# Interface replacements in a minibinder against a MarR family regulator

The target was a MarR family transcriptional regulator from Actinomycetes.

Target sequence: MDGIGESAATAARDIRVVFSRLRRRLRDVEVRNDLTPSQTAVLTRLWKEGASSASALAGAERIRPQSMATILAALGQRGLIERTPDPEDGRRQVVSLTKAGRQRAESDRQVREEWLARELQERYSEAERRIIVDALALLERLTES

Starting binder sequence: SKEILRQILEDIDDREDALLLRLDEINESGDDSDEGFETGTEIYALLDKLAAKKKRIKAALAQ

A model of the two together, with the target as the first chain:
Amino acid sequence: MDGIGESAATAARDIRVVFSRLRRRLRDVEVRNDLTPSQTAVLTRLWKEGASSASALAGAERIRPQSMATILAALGQRGLIERTPDPEDGRRQVVSLTKAGRQRAESDRQVREEWLARELQERYSEAERRIIVDALALLERLTES
Amino acid sequence: SKEILRQILEDIDDREDALLLRLDEINESGDDSDEGFETGTEIYALLDKLAAKKKRIKAALAQ
Repeated sequence: MDGIGESAATAARDIRVVFSRLRRRLRDVEVRNDLTPSQTAVLTRLWKEGASSASALAGAERIRPQSMATILAALGQRGLIERTPDPEDGRRQVVSLTKAGRQRAESDRQVREEWLARELQERYSEAERRIIVDALALLERLTES
Repeated sequence: SKEILRQILEDIDDREDALLLRLDEINESGDDSDEGFETGTEIYALLDKLAAKKKRIKAALAQ
């Protein structure tokens, strides 16, 4: 034996499978379905991290600047982002969410969260939901250094 | 048949998971080379294609 018990091995395997399937289920929740995955990734990053530049976004997403420019143009045409000159460096452009872009990102998050809460309410007992909450607290310890 | 379409959706989900894992690996490596950026660009292009295919299949299943 390598010092790893059966329950730890099972949990390690199941965590990956369950989270992968849950991620797919959340993506399948119907929101407005007019953005590509690449456009969604950029919109989500701007929502989470705030205003940025085209070069910083390209670096963060690990894509070529020309491809990022295409993504930003599409988001701009939809009115979800805007580009303005950086007041500290006029050569630089600041990319930020518009009001519509912030509302879109928040609305999509709320729709998926509400769907998940409804599923948890309808498919589980209160005791089972408490077990899930406790298990998530335990899993959060794995995210700490 | 609808069984075949559901199988294709499952296959697409698996491919999307693999592609997302590759993006995570590239981001974690800090690979700023041209190859790293080319690979990230290709992965997003594939994800965009798979999402479009999945949308068409889901529409067919709803009929």

All structures and binding effects described here were predicted by a model, not measured in a laboratory.

## The second helix and target residues 36 to 38

The first candidate changed binder Asn27 to Ser and Asp48 to Glu, and was predicted to bind far worse than the starting sequence. Asp48 had rested against target Thr36 and Pro37 and hydrogen-bonded to the backbone and side chain of Ser38, whereas Asn27 only grazed the target. The longer glutamate may have spoiled that geometry, but no reliable complex was obtained.

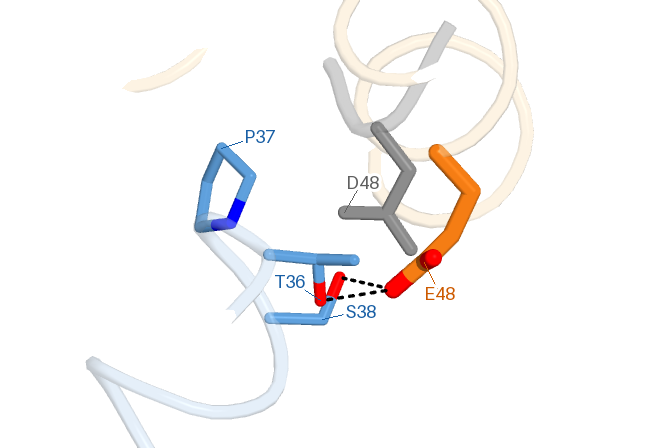
Binder Asp48 to Glu, with the old side chain gray, the new one orange, and target Thr36, Pro37 and Ser38 blue. In every panel, a dashed line is a polar contact in that particular model; the text follows the consensus of the predictions, so the two can differ.

Replacing Glu16 with Asp and Asp48 with Leu also gave a far poorer predicted binder. Its placement was uncertain, but leucine cannot accept hydrogen bonds from target Ser38, and shortening Glu16 may have strained its salt bridge with target Arg27.

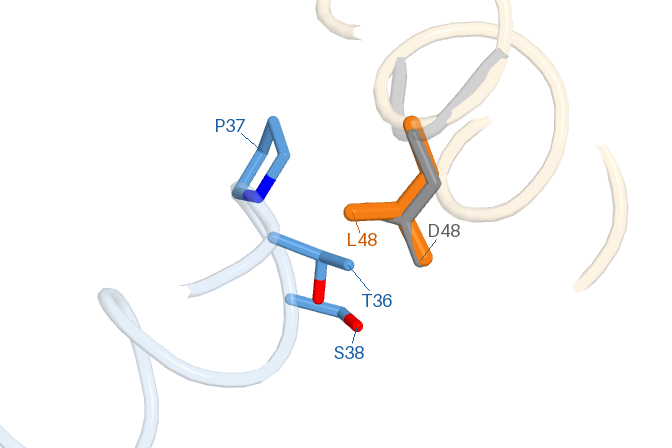
Asp48 to Leu, laid onto the parent pose beside target Thr36, Pro37 and Ser38.

With Glu38 to Ile and Asp48 to Glu, predicted binding was again much weaker, and the complex was poorly defined. Binder Glu38 had only brushed target Arg64, so the shared Glu48 was the likelier cause, suggesting that charge alone was insufficient there.

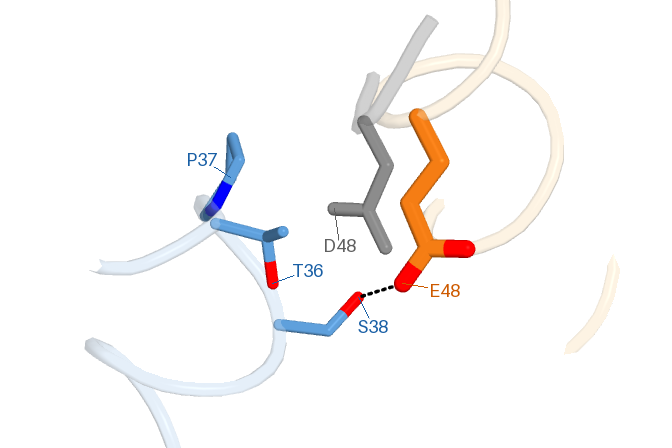
Asp48 to Glu near target Thr36, Pro37 and Ser38.

## Around target Glu61 and Arg27

Asp34 to Glu with Tyr44 to Phe left predicted binding about the same. Glu34 gained a salt bridge with target Arg64. Phe44 still lay against target Ser38 and Ile63 but lacked the hydroxyl to bond with Glu61, and binder Leu47 left target Pro37. Gains and losses may have cancelled, and the starting sequence remained the parent.

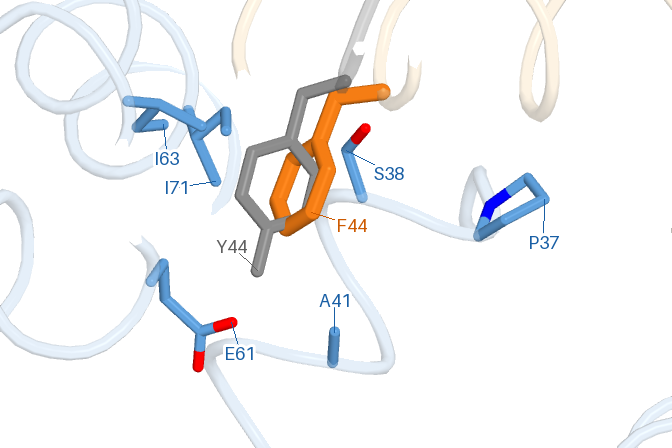
Tyr44 to Phe among target Ser38, Ala41, Glu61, Ile63 and Ile71.

A candidate carrying Leu21 to Phe and Asn27 to Ile was predicted to bind better and became the parent sequence. Where Asn27 had made only glancing contact, Ile27 settled against target Glu61 and Arg62. Position 21 stayed at the fringe of target Arg16. Added nonpolar packing by Ile27 was a plausible explanation, although neither replacement was tested alone.

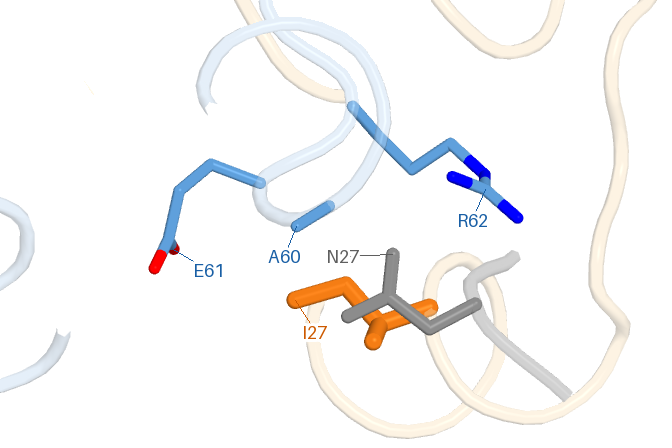
Asn27 to Ile beside target Ala60, Glu61 and Arg62.

Glu16 to Tyr with Ile26 to Trp made the binder less likely to bind, by the model. Tyr16 lay against target Arg27 and Pro37 but gave up the salt bridge with Arg27. Trp26 met target Arg62 as isoleucine had, while binder Ile27 lost contact with target Glu61. The aromatic surface apparently did not repay these losses.

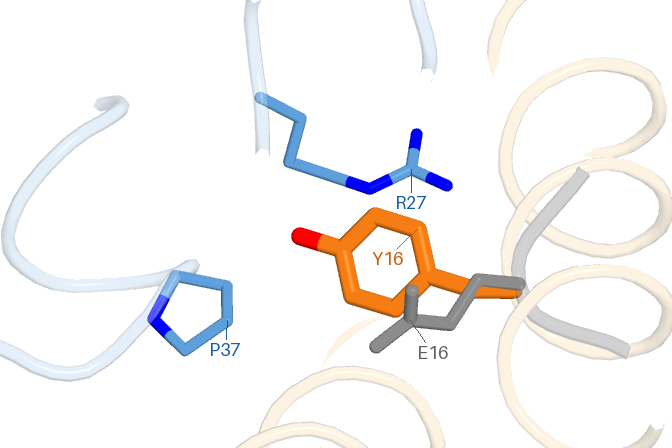
Glu16 to Tyr with target Arg27 and Pro37.

## The binder loop and its flanking helices

Predicted binding was far weaker with Asp31 to Trp and Asp48 to Tyr, and no dependable arrangement emerged. Asp31 had bonded to target Arg62 through its backbone, which another residue could also do. Fitting a bulky ring into the aspartate's place beside target Ser38 seemed the greater obstacle.

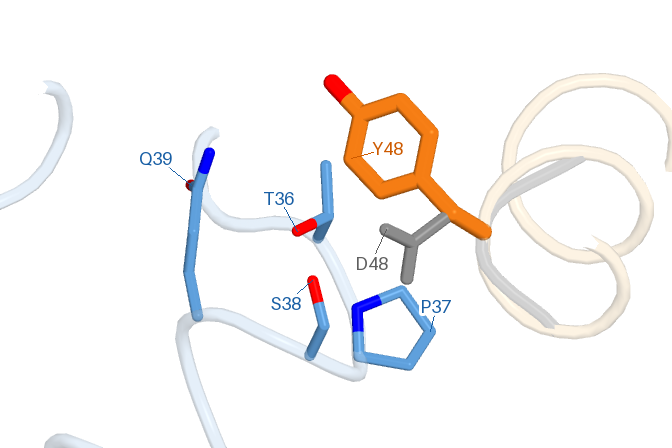
Asp48 to Tyr, laid onto the parent pose near target Thr36, Pro37, Ser38 and Gln39.

Phe21 to Trp with Asp48 to Thr produced a much poorer predicted binder, which the model could not place reliably. Phe21 had scarcely reached target Arg16. Threonine is polar but uncharged and branched near the backbone, so it probably could not reproduce the aspartate's bonds to target Ser38.

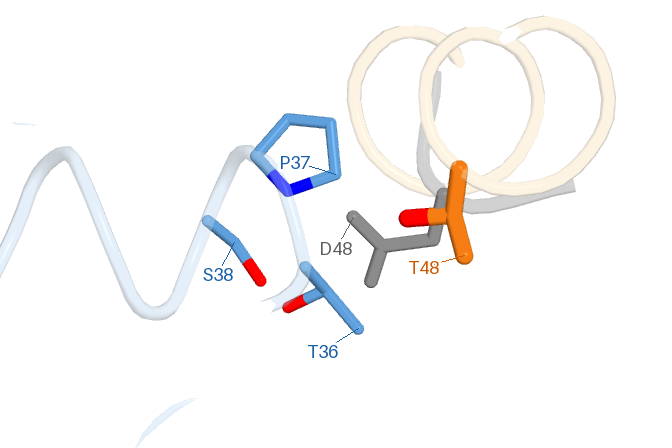
Asp48 to Thr beside target Thr36, Pro37 and Ser38.

The candidate with Asp24 to Val and Phe37 to Gly was predicted to bind much more weakly. It removed both the acid paired with target Arg23 and the ring that had covered target Gly59, Arg62, Ile63 and Arg64. Glycine also tends to destabilize helices. Without a trustworthy complex, these possible causes remained unresolved.

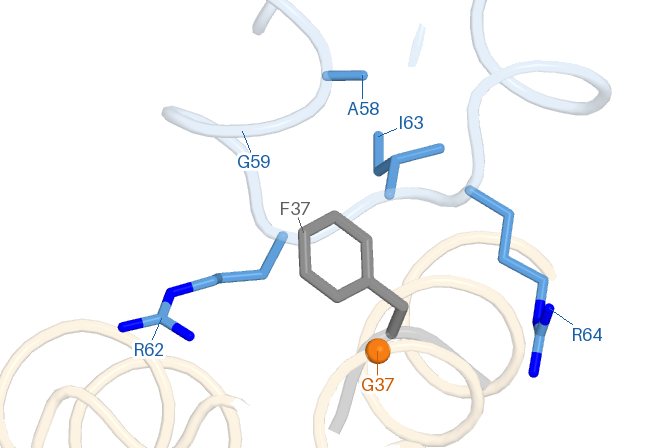
Phe37 to Gly with target Gly59, Arg62, Ile63 and Arg64.

Gly30 to Asp with Thr41 to Ala was far less likely to bind, by the model, and had no well-defined position on the target. Alanine lacks the hydroxyl through which Thr41 had bonded to the backbone of target Arg64. Gly30 had only skimmed target Arg62, but its flexibility may have helped the binder loop turn.

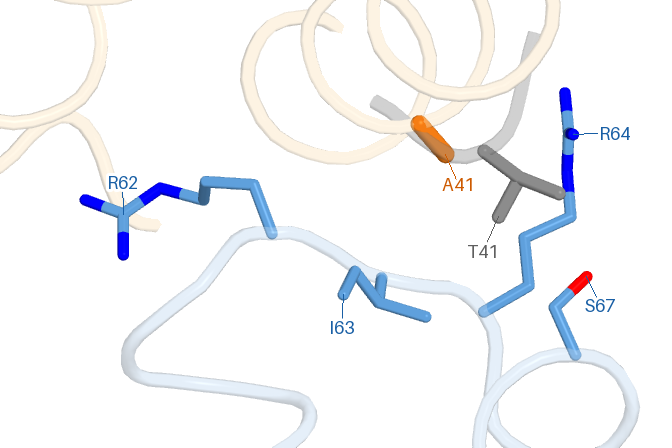
Thr41 to Ala near target Arg62, Ile63, Arg64 and Ser67.

Combining Asp31 to Trp with Asp48 to Thr gave far weaker predicted binding. Trp31 kept the backbone bond to target Arg62, although binder Asp32 lost its salt bridge there. Thr48 still touched target Thr36 and Pro37 but no longer bonded to Ser38, and binder Ala51 left Pro37. This supported the inference that position 48 needed hydrogen bonding as well as packing.

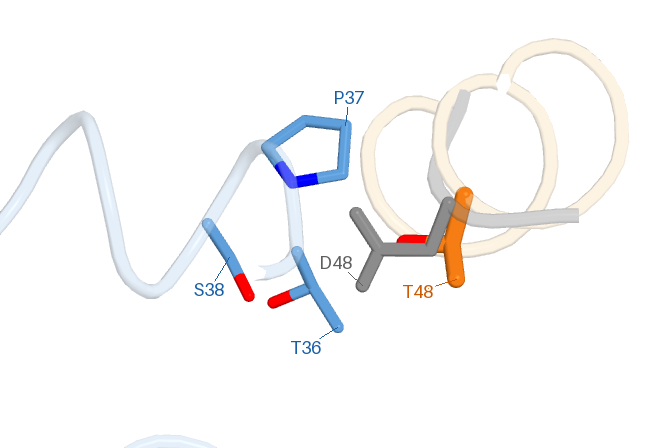
Asp48 to Thr with target Thr36, Pro37 and Ser38.

Gly40 to Gln with Lys58 to Asp was predicted to bind far worse. Gly40 had been only marginally in contact with target Arg62, and Lys58 with target Asp28. The new complex was uncertain, so contacts explained little, though crowding at position 40 or repulsion from Asp28 was possible.

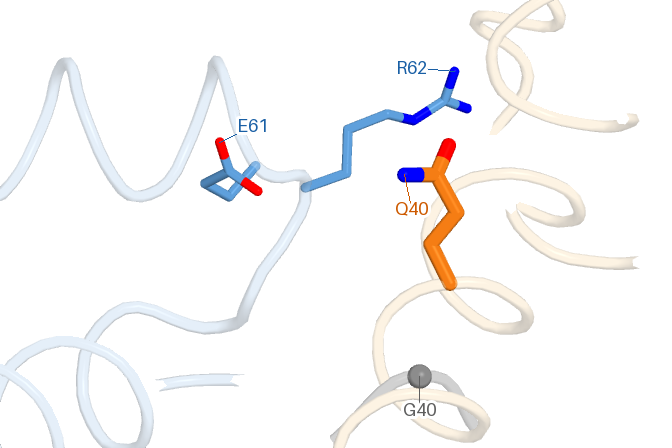
Gly40 to Gln beside target Glu61 and Arg62.

Asp13 to Leu with Phe37 to Lys yielded a poorer predicted binder. Leu13 remained against target Arg24. Lys37 retained contact with target Arg62 and Ile63 but not Gly59 or Arg64, and binder Asp32 lost its salt bridge. A flexible positive side chain probably suited this arginine-bearing loop less well than a broad ring.

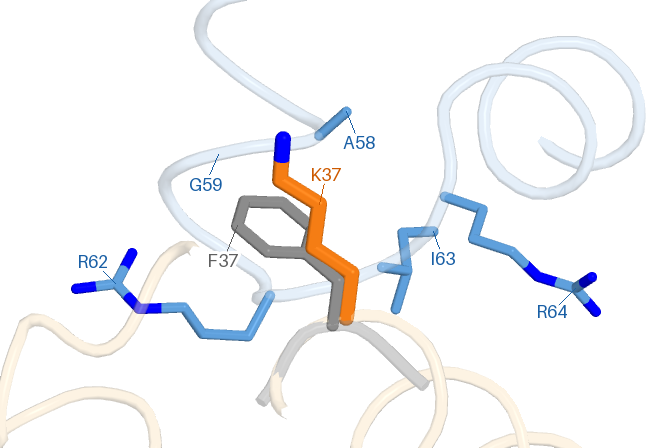
Phe37 to Lys among target Gly59, Arg62, Ile63 and Arg64.

## The target's arginine-rich helix and its surroundings

With Leu20 to Glu and Asp24 to Ser, the binder was predicted to bind more tightly, and both replacements entered the parent sequence. Leu20 had hardly reached target Arg27, whereas Glu20 formed a salt bridge with it. Ser24 gave up the bridge to target Arg23, so the new pairing may have outweighed the lost one.

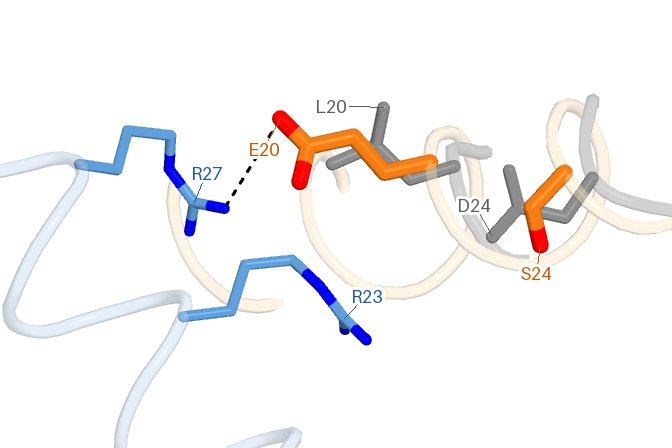
Leu20 to Glu and Asp24 to Ser with target Arg23 and Arg27.

Asp17 to Glu with Ile26 to Lys made predicted binding much weaker. Despite its unchanged charge, Glu17 exchanged salt bridges with target Arg24 and Arg27 for a hydrogen bond and packing with Ser20. Lys26 largely withdrew from target Arg62, perhaps through charge repulsion. Binder Asp31 also lost its bond to Arg62, and Phe37 its contact with target Ile63.

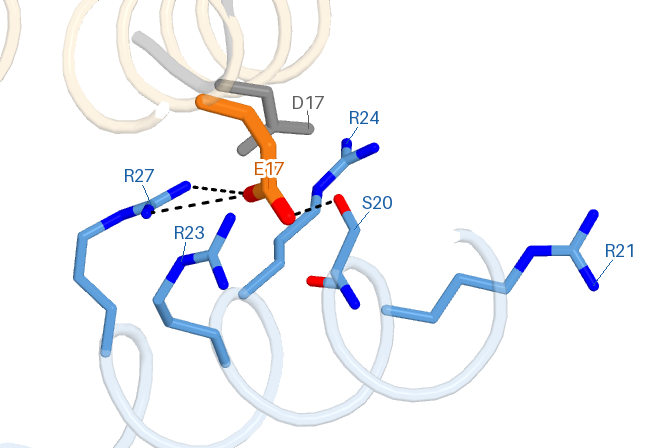
Asp17 to Glu near target Ser20, Arg24 and Arg27.

A far poorer predicted binder resulted when the parent sequence received Asp13 to Glu and Tyr44 to Ile. Glu13 bridged to target Arg24 instead of Arg27 and stayed near the like-charged Asp28. Ile44 touched target Ser38 and Ile63 but lost Ala41 and Glu61, while binder Leu47 left target Pro37. Since Phe44 had been tolerated earlier, losing the ring probably mattered more than losing the hydroxyl.

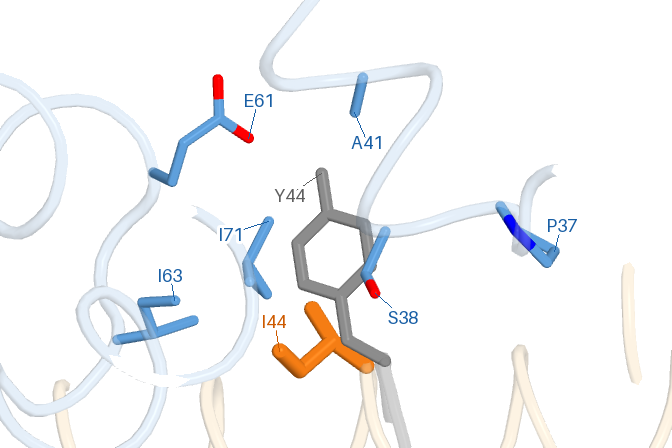
Tyr44 to Ile among target Ser38, Ala41, Glu61 and Ile63.

Asp14 to Ser with Leu47 to Phe was predicted to bind worse. Ser14 lost the salt bridge with target Arg24. Phe47 kept contact with target Pro37 and extended to Arg27, which no longer paired with binder Asp17 or packed against Glu16. The larger ring may have disturbed the charged network around that arginine.

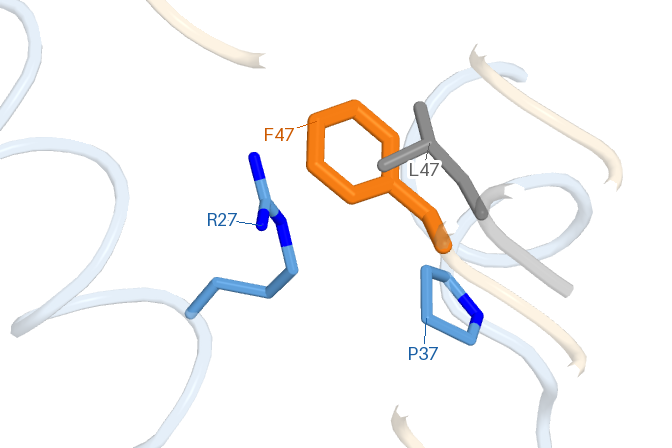
Leu47 to Phe beside target Arg27 and Pro37.

Leu23 to Lys with Ser24 to Asp gave stronger predicted binding, and both were kept. Leu23 had only grazed target Glu61, whereas Lys23 hydrogen-bonded to the backbone of Glu61 and Arg62, a role suited to its long reach and terminal amine. Asp24 restored the salt bridge with target Arg23, against which binder Glu20 now also rested. Either replacement, or both, could have supplied the gain.

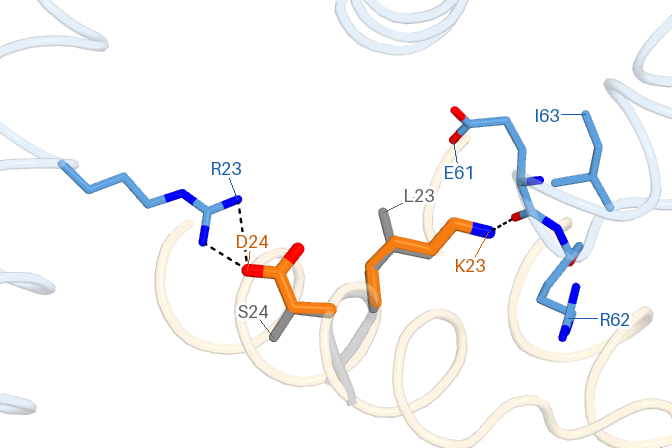
Leu23 to Lys and Ser24 to Asp with target Arg23, Glu61, Arg62 and Ile63.

## The whole interface

This last candidate was the best overall and was predicted to bind far better than the starting sequence. It carried Leu20 to Glu, Leu21 to Phe, Leu23 to Lys and Asn27 to Ile, with position 24 back at its original aspartate.

Final binder sequence: SKEILRQILEDIDDREDALEFRKDEIIESGDDSDEGFETGTEIYALLDKLAAKKKRIKAALAQ

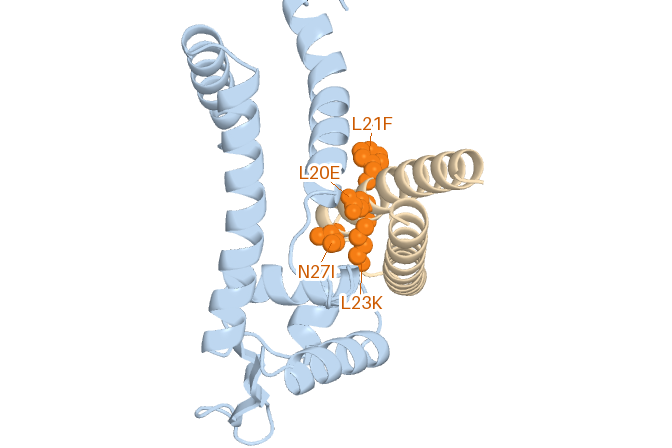
The final complex, with the target pale blue, the binder pale orange and side chains that differ from the start as orange spheres.

The predictions favored an acidic face on the binder's first helix, with Asp14, Glu16, Asp17, Glu20 and Asp24 opposite target Arg23, Arg24 and Arg27, although serine was tolerated at position 24. Around target residues 61 to 64, they favored nonpolar packing from Ile26 and Ile27, aromatic rings at positions 37 and 44, and hydrogen bonds to the target backbone from Lys23 and Thr41. At binder position 48 they favored aspartate, bonded to target Ser38: every candidate that replaced it was predicted to bind far worse.

The model disfavored candidates that removed those rings, lengthened Asp17 or Asp48, put lysine at position 26 or 37, added aromatic bulk at position 16 or 47, or replaced Gly30 or Gly40. Because replacements always came in pairs, each preference for a single position remained an inference.